# Antibody substitutions against ribonuclease VapC

The target was ribonuclease VapC from unclassified Halobacteriales: MKLLLDTNTLIASISEQNAAAERLLDADHDFCVALLSLMELRTVLTKKKQLEQSRVEQIIDGIAARTDVYALEREDALRAYRRQTDTLLYPIDCLLFSLADGIDAELVTFDTELQDAGAVAPGAVS

The starting Fv, numbered sequentially along each chain: VH: QVQLVQSGAEVKKPGASVKLSCKASGFFDFIPDISWVRQAPGQGLEWMGEIKQFEPITNYAQKFQGRVTITADTSTSTAYMELSSLRSEDTAVYYCARIALDLESDDDDPPTYFLGSWGQGTLVTVSS VL: DIQMTQSPSSLSASVGDKVTITCHASQGISNYLAWYQQKPGKAPKPLIYAASKLQSGVPSRFSGGGSGADYTLTISSLQPEDFATYYCQQNYNTPWTFGQGTKVEIK

Backbone model:
Amino acid sequence: MKLLLDTNTLIASISEQNAAAERLLDADHDFCVALLSLMELRTVLTKKKQLEQSRVEQIIDGIAARTDVYALEREDALRAYRRQTDTLLYPIDCLLFSLADGIDAELVTFDTELQDAGAVAPGAVS
Amino acid sequence: QVQLVQSGAEVKKPGASVKLSCKASGFFDFIPDISWVRQAPGQGLEWMGEIKQFEPITNYAQKFQGRVTITADTSTSTAYMELSSLRSEDTAVYYCARIALDLESDDDDPPTYFLGSWGQGTLVTVSS
Amino acid sequence: DIQMTQSPSSLSASVGDKVTITCHASQGISNYLAWYQQKPGKAPKPLIYAASKLQSGVPSRFSGGGSGADYTLTISSLQPEDFATYYCQQNYNTPWTFGQGTKVEIK
Repeated sequence: MKLLLDTNTLIASISEQNAAAERLLDADHDFCVALLSLMELRTVLTKKKQLEQSRVEQIIDGIAARTDVYALEREDALRAYRRQTDTLLYPIDCLLFSLADGIDAELVTFDTELQDAGAVAPGAVS
Repeated sequence: QVQLVQSGAEVKKPGASVKLSCKASGFFDFIPDISWVRQAPGQGLEWMGEIKQFEPITNYAQKFQGRVTITADTSTSTAYMELSSLRSEDTAVYYCARIALDLESDDDDPPTYFLGSWGQGTLVTVSS
Repeated sequence: DIQMTQSPSSLSASVGDKVTITCHASQGISNYLAWYQQKPGKAPKPLIYAASKLQSGVPSRFSGGGSGADYTLTISSLQPEDFATYYCQQNYNTPWTFGQGTKVEIK
């Protein structure tokens, strides 16, 4: 399956602390990541988890080498505006849904509000 | 989940060297931060040293300083431990273990490490 | 080096018993402590990290506590599969020393 991973799913999968995320990444899927999610991941690892810059760069590079990385395009933003007017989701979440739709991928997340809006939990991916 | 597969058992004479390998596989096999831990027959666990590839840092227990060399090859996702000047008391099972980082907790100020995935162990026997 | 001393070195208990193992560090280690379980012929596996946090997949009957230099591993209701040797390890300062181990035998 083609799966767009959010930042929290990436964090859970790095740490050997979340079995659902680990099983997801061991399965044979096409993994995609938004460029903005890699930027957010870098910020979390450096600022909240206080990892050394060189180690964080290695993690980001490794994920990028093993996934298809997508930058948001103008059309993604236009679709996100339409979605945002119909929901109470944050703008970033609407952008992720819009990107997933544009690349024909399922958005994967632990966030239950996003799951209620159509995303898939990591443990629910077959 | 990272899986660690170690090289096979070794029989060595005193004064020789041994070099063991530990190959990582899985989605995150490109993060090869590894500790080496040994266990002599009927004894407890003894930490030997570590490599954190991308800092880069190696640390060795004082007991092994000068006899142990820990290396890694990121292109093959393999860590190595070489122990020289072997003695009979070096007879042990040697484990590699991945250094895992606690990323799930919001409460930790500094990073917390533990040994997550372990290899199956390699028996090294040193005898005349 | 930080010395880790476990107590007791061995114990026998019945299924359903509460078991407590202690680990004393030669200095304060600020909760940088992990617990491992090892069954005969197998590699150790992590149970507890950061003194009290449960590793993924570990049954909730295991818990960790303590602070400073003194830590505990508790099994609230011992099960037949808990027959093993348990090790504490400090990860405050290198070398990352282990305790001597505690063998838990099921009667």

All structures and binding outcomes here were computed, and none was measured.

## Trial 1

Glutamate in place of VH Asp109 left predicted affinity about the same. The aspartate had only grazed the target's Gln50, and the longer acid found no steady partner. The starting design remained the incumbent.

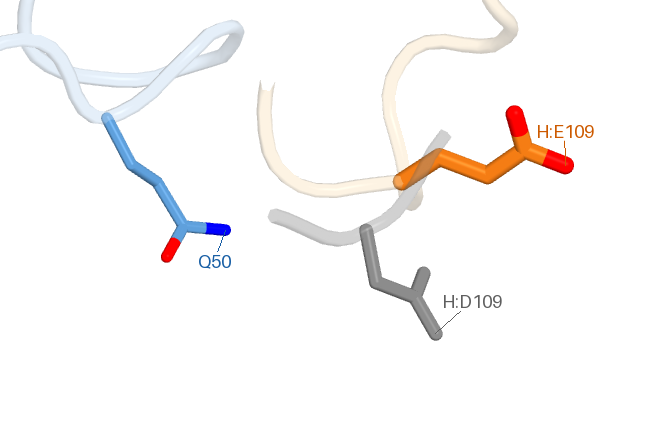
Glutamate in place of VH Asp109 near target Gln50, with the old side chain gray, the new one orange and target residues blue. Dashes in these pictures mark polar contacts in a single prediction; the text goes by what most predictions agree on, which may be fewer bonds.

## Trial 2

Serine in place of VH Asp33, aspartate in place of VH Leu101 and isoleucine in place of VL Tyr49 made little difference to predicted binding and were dropped. The salt bridge to the target's Arg55 passed from VH position 33 to 101, so one acid may have covered for the other. VL position 49 lost its hydrogen bond to target Gln17.

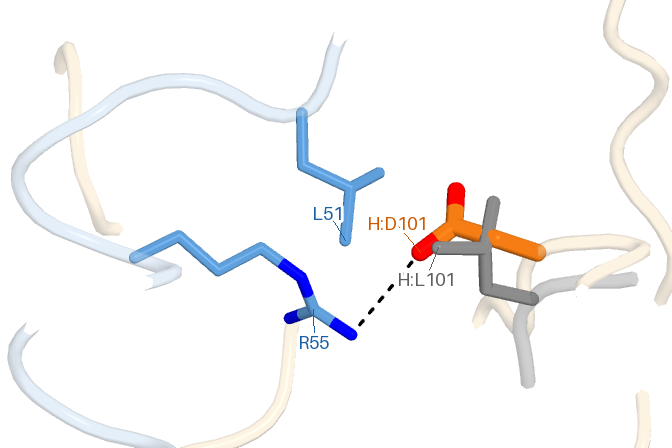
Aspartate in place of VH Leu101, with target Leu51 and Arg55.

## Trial 3

Glutamine in place of VH Ser105 was disfavored by the calculation. Its backbone still hydrogen-bonded to target Lys49, but nearby VH Leu103 stopped packing against that lysine and target Ser15. The larger side chain may have disturbed CDR-H3, and the incumbent stood.

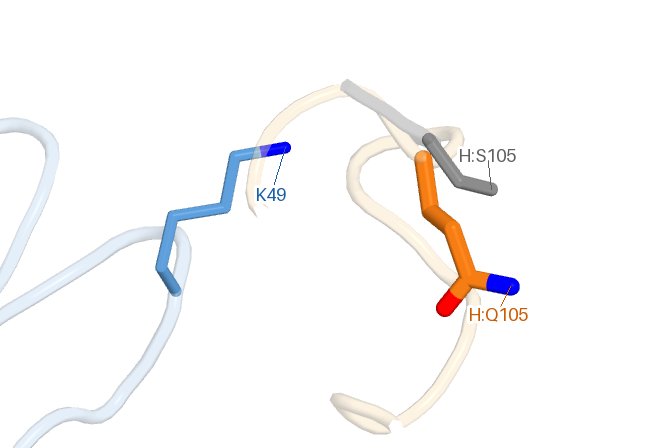
Glutamine in place of VH Ser105, with target Lys49.

## Trial 4

With alanine in place of VH Asp33, tyrosine in place of VH Leu103 and arginine in place of VH Gly116, predicted affinity was far lower. No reliable complex emerged, and the set was discarded. The leucine had nestled against target Ile11, Ile14 and Leu45, where tyrosine may be too bulky, though losing the aspartate's salt bridge could also have mattered.

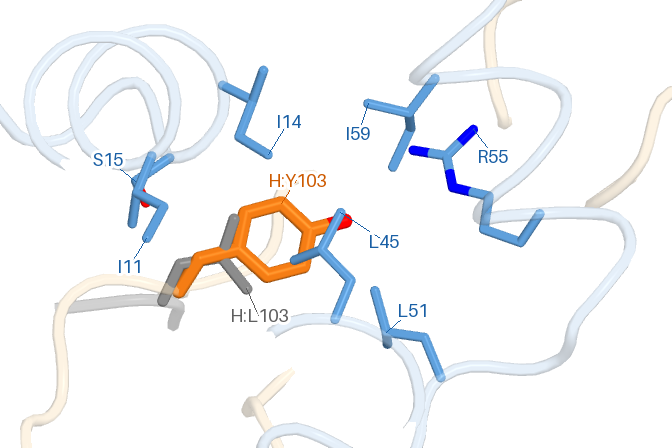
Tyrosine in place of VH Leu103, with target Ile11, Ile14, Leu45 and surrounding residues.

## Trial 5

Leucine in place of VH Glu55, glutamine in place of VH Leu101 and aspartate in place of VH Leu103 were strongly disfavored by the calculation. The model could not place the antibody with confidence. Burying a charge in the hydrophobic site of VH Leu103 would be costly, but no substitution was isolated, and none was kept.

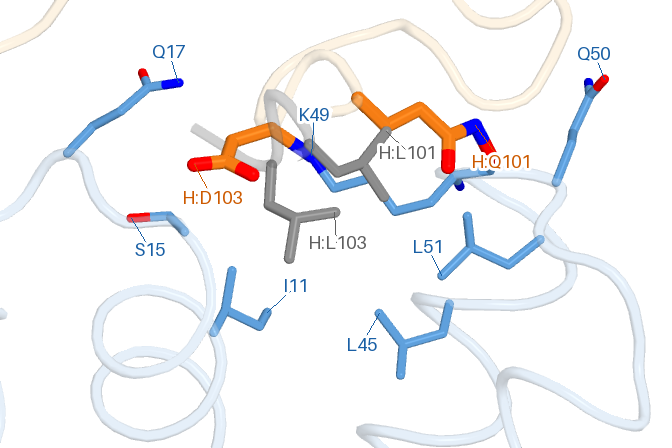
Aspartate in place of VH Leu103 and glutamine in place of VH Leu101, with target Ile11, Leu45 and Leu51.

## Trial 6

A design with glutamate in place of VH Phe27 and histidine in place of both VH Glu55 and VH Pro111 was predicted to bind far more weakly. Its docking was uncertain, and the incumbent stayed. The phenylalanine had rested on target Leu25 and Arg66, packing that a charged side chain would probably reproduce poorly.

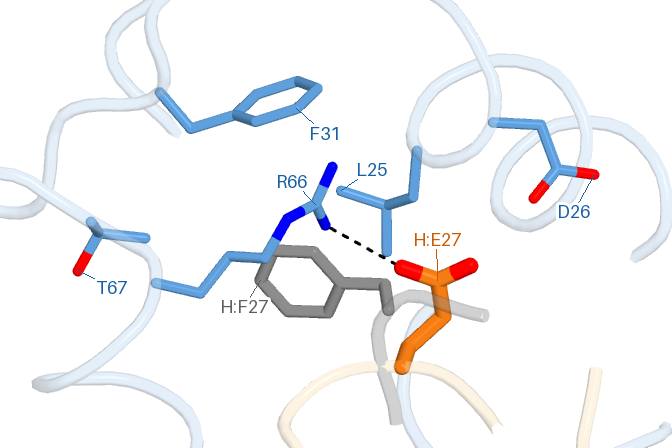
Glutamate in place of VH Phe27, with target Leu25, Asp26 and Arg66.

## Trial 7

Alanine in place of VH Phe28, glycine in place of VH Asp109 and asparagine in place of VH Thr112 gave higher predicted affinity. The alanine kept only target Ile14 from the ring's broad footprint, while VH Phe27 took over the contact with target Ser13. The glycine formed a backbone-to-backbone hydrogen bond with target Lys48, perhaps helped by its flexibility. The asparagine made no lasting contact. Credit could not be divided, and all three entered the new incumbent.

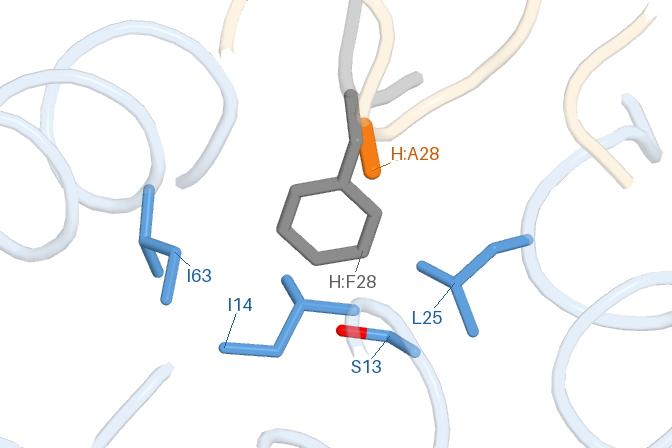
Alanine in place of VH Phe28, with target Ser13, Ile14, Leu25 and Ile63.

## Trial 8

Predicted affinity fell sharply with leucine in place of VH Phe27, arginine in place of VH Leu101 and tyrosine in place of VH Leu103. No dependable pose remained, and the set was rejected. Two well-packed side chains had changed shape at once, and the arginine may have been repelled by target Arg55.

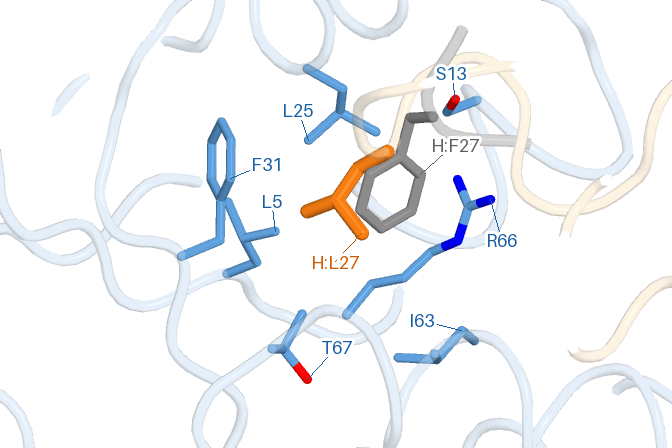
Leucine in place of VH Phe27, with target Ser13, Leu25, Arg66 and Thr67.

## Trial 9

Methionine in place of VH Leu101 was favored by the calculation and joined the incumbent. The leucine had packed against target Leu51, whereas the methionine only brushed that residue and target Ser15, Gln17 and Arg55. CDR-H2 contacts also shifted, leaving VH Lys52 near the like charge of target Arg55. These contacts did not readily explain the gain.

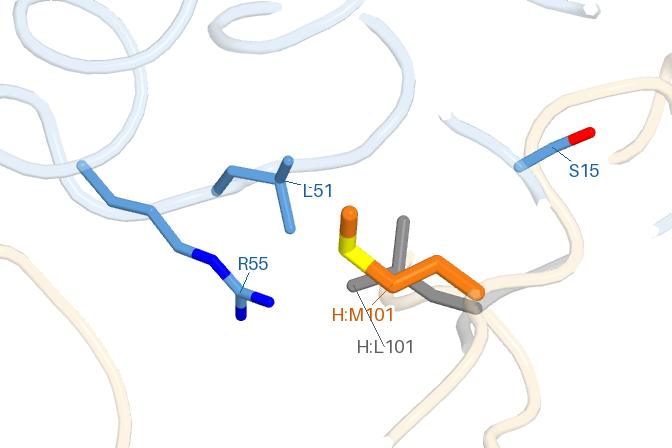
Methionine in place of VH Leu101, with target Ser15, Leu51 and Arg55.

## Trial 10

Histidine in place of VH Phe54 left predicted binding essentially unchanged and was not adopted. The phenylalanine's packing and backbone hydrogen bond with target Gln58 dwindled to a light touch, suggesting that they had contributed little.

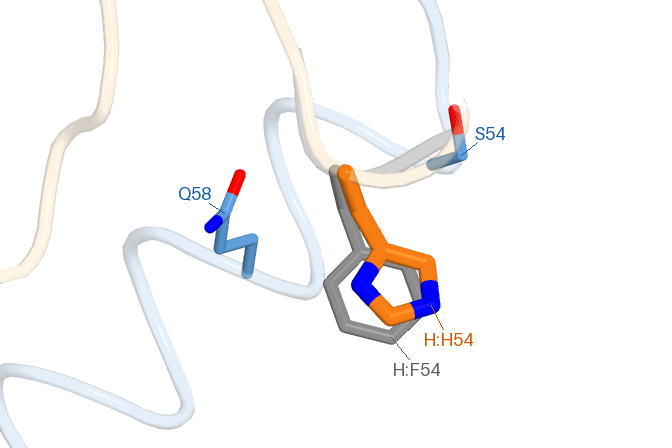
Histidine in place of VH Phe54, with target Ser54 and Gln58.

## Trial 11

With leucine in place of VH Lys52, serine in place of VH Gln53 and histidine in place of VH Phe54, the antibody was predicted to bind more tightly. Removing the lysine plausibly relieved repulsion from target Arg55. The serine hydrogen-bonded to target Gln58, while the histidine bonded to target Ser54 and packed along the same helix. Since histidine alone had been neutral, the gain apparently needed at least one of its neighbors. This became the incumbent.

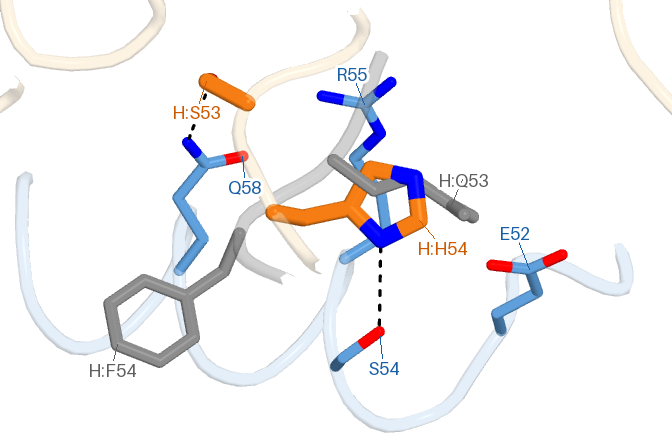
Histidine in place of VH Phe54 and serine in place of VH Gln53, with target Ser54, Arg55 and Gln58.

## Trial 12

Glycine in place of VH Pro56, glutamine in place of VH Ala100 and glutamate in place of VH Asp106 lowered predicted affinity and were dropped. The glutamine traded packing on target Glu16 for a hydrogen bond to the backbone of target Ser15, and the glutamate preserved a backbone bond to target Lys48. VH His54 lost its bond to target Ser54, possibly because glycine loosened CDR-H2.

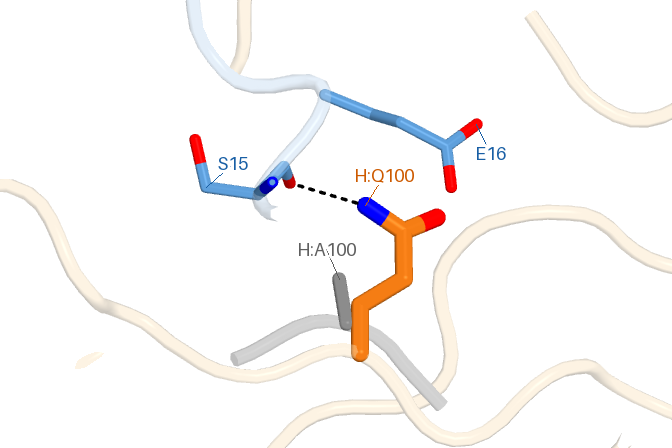
Glutamine in place of VH Ala100, with target Ser15 and Glu16.

## Trial 13

The calculation heavily disfavored threonine in place of VH Ile31, serine in place of VH Arg98 and glycine in place of VH Asp106. The serine offered target Glu16 only a hydrogen bond where arginine had supplied packing and a salt bridge. VH position 31 lost hold of target Gln58, and the salt bridge between VH Asp29 and target Arg66 disappeared. Any of these losses could have contributed, and the incumbent held.

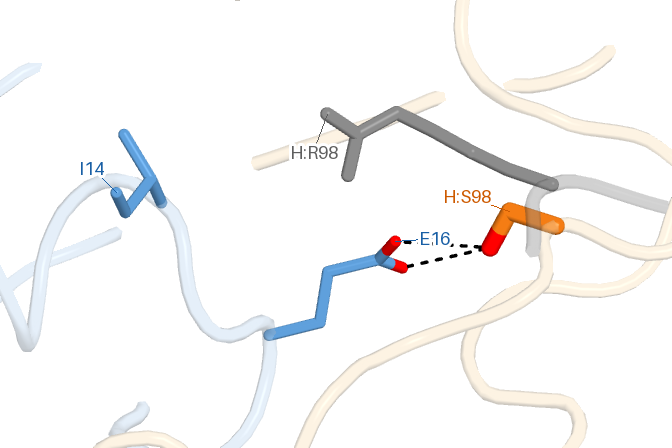
Serine in place of VH Arg98, with target Ile14 and Glu16.

## Trial 14

Histidine in place of VH Leu103, tyrosine in place of VH Ser105 and glutamine in place of VH Gly109 brought much lower predicted affinity. No trustworthy complex was modelled, and none was retained. Larger side chains may have crowded a loop whose backbone had bonded to target Gln17, Lys48 and Lys49.

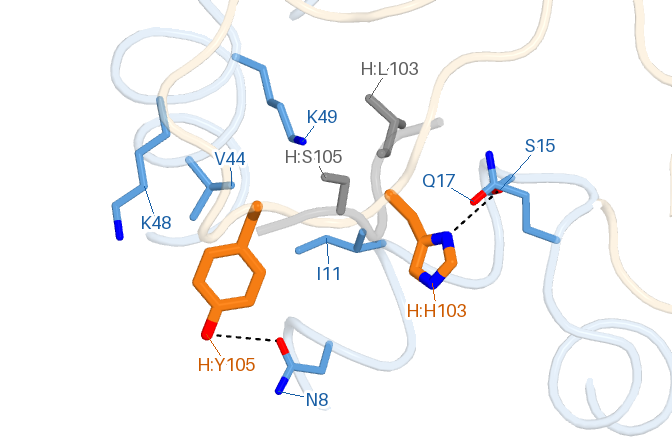
Histidine in place of VH Leu103 and tyrosine in place of VH Ser105, with target Gln17, Lys48 and Lys49.

## Trial 15

The variant with proline in place of VH Glu55 was predicted to bind more weakly and was set aside. Proline removed a like charge beside target Glu52 and packed against it, but both VH position 55 and VH His54 lost hydrogen bonds to target Ser54. Those bonds seemed to outweigh the repulsion, although proline may also have strained the loop.

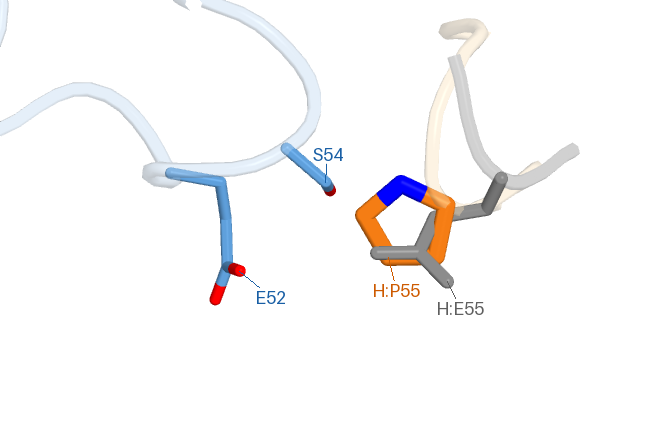
Proline in place of VH Glu55, with target Glu52 and Ser54.

## Trial 16

Predicted affinity was far lower with leucine in place of VH Ile57, proline in place of VH Glu104 and serine in place of VH Gly116. The binding mode became uncertain, and the incumbent remained. The isoleucine and glycine had been peripheral, but the glutamate had hydrogen-bonded to target Ser15, Asn18 and, through its backbone, Gln17. Proline, lacking both a polar side chain and a backbone NH, was the likeliest cause.

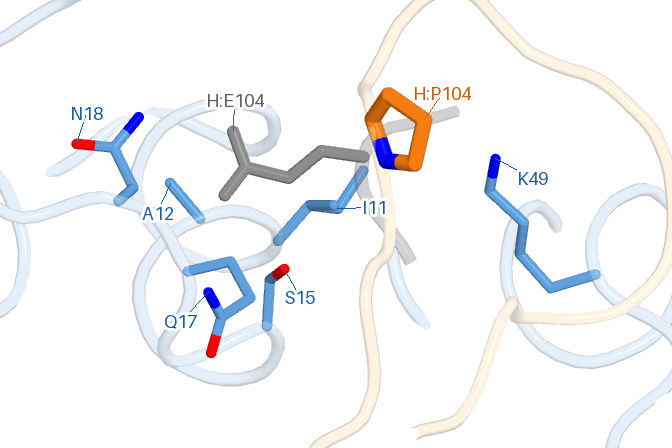
Proline in place of VH Glu104, with target Ser15, Gln17 and Asn18.

## Trial 17

Leucine in place of VH Phe27, glycine in place of VH Ser53 and leucine in place of VH Ile57 were strongly disfavored by the calculation and discarded. VH Leu27 still packed on target Leu25 and Arg66, but no longer reached target Ser13 or Thr67. The glycine gave up the hydrogen bond to target Gln58. Both losses may have counted, since VH position 57 had hardly engaged the target.

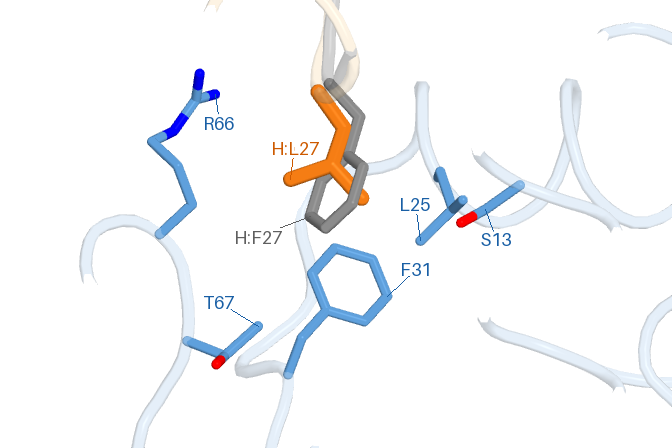
Leucine in place of VH Phe27, with target Ser13, Leu25, Arg66 and Thr67.

## The final design

The best design combined the substitutions of trials 7, 9 and 11. Its interface was confidently modelled, and its predicted affinity was far higher than at the start.

Its sequences were: VH: QVQLVQSGAEVKKPGASVKLSCKASGFADFIPDISWVRQAPGQGLEWMGEILSHEPITNYAQKFQGRVTITADTSTSTAYMELSSLRSEDTAVYYCARIAMDLESDDDGPPNYFLGSWGQGTLVTVSS VL: DIQMTQSPSSLSASVGDKVTITCHASQGISNYLAWYQQKPGKAPKPLIYAASKLQSGVPSRFSGGGSGADYTLTISSLQPEDFATYYCQQNYNTPWTFGQGTKVEIK

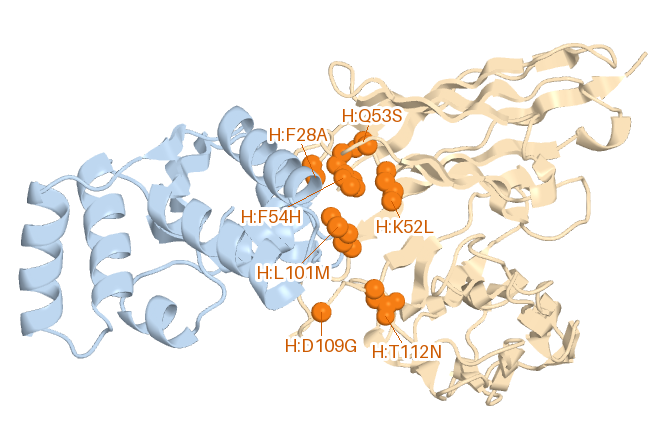
The final complex, with the target pale blue, the binder pale orange and the changed side chains as orange spheres.

## What the predictions favored

The predictions favored keeping an aromatic ring at VH Phe27 against target Leu25 and Arg66, leucine at VH 103 against target Ile14 and Leu45, and the salt bridge from VH Arg98 to target Glu16. They also supported VH Glu104 bonding to target Ser15, Gln17 and Asn18. Every replacement at these positions fared badly, though always alongside other substitutions.

Along the target's Ser54–Gln58 helix, the preferred arrangement was an uncharged residue at VH 52, followed by hydrogen-bonding serine, histidine and glutamate, with an acid such as VH Asp33 facing target Arg55. Methionine was favored over leucine at VH 101 and serine over glutamine at VH 105, while small residues at VH 28 and 109 were favored as part of a set.

The calculations argued against aromatic or charged side chains at VH 103, positive charge near target Arg55, and proline where it would erase hydrogen bonds.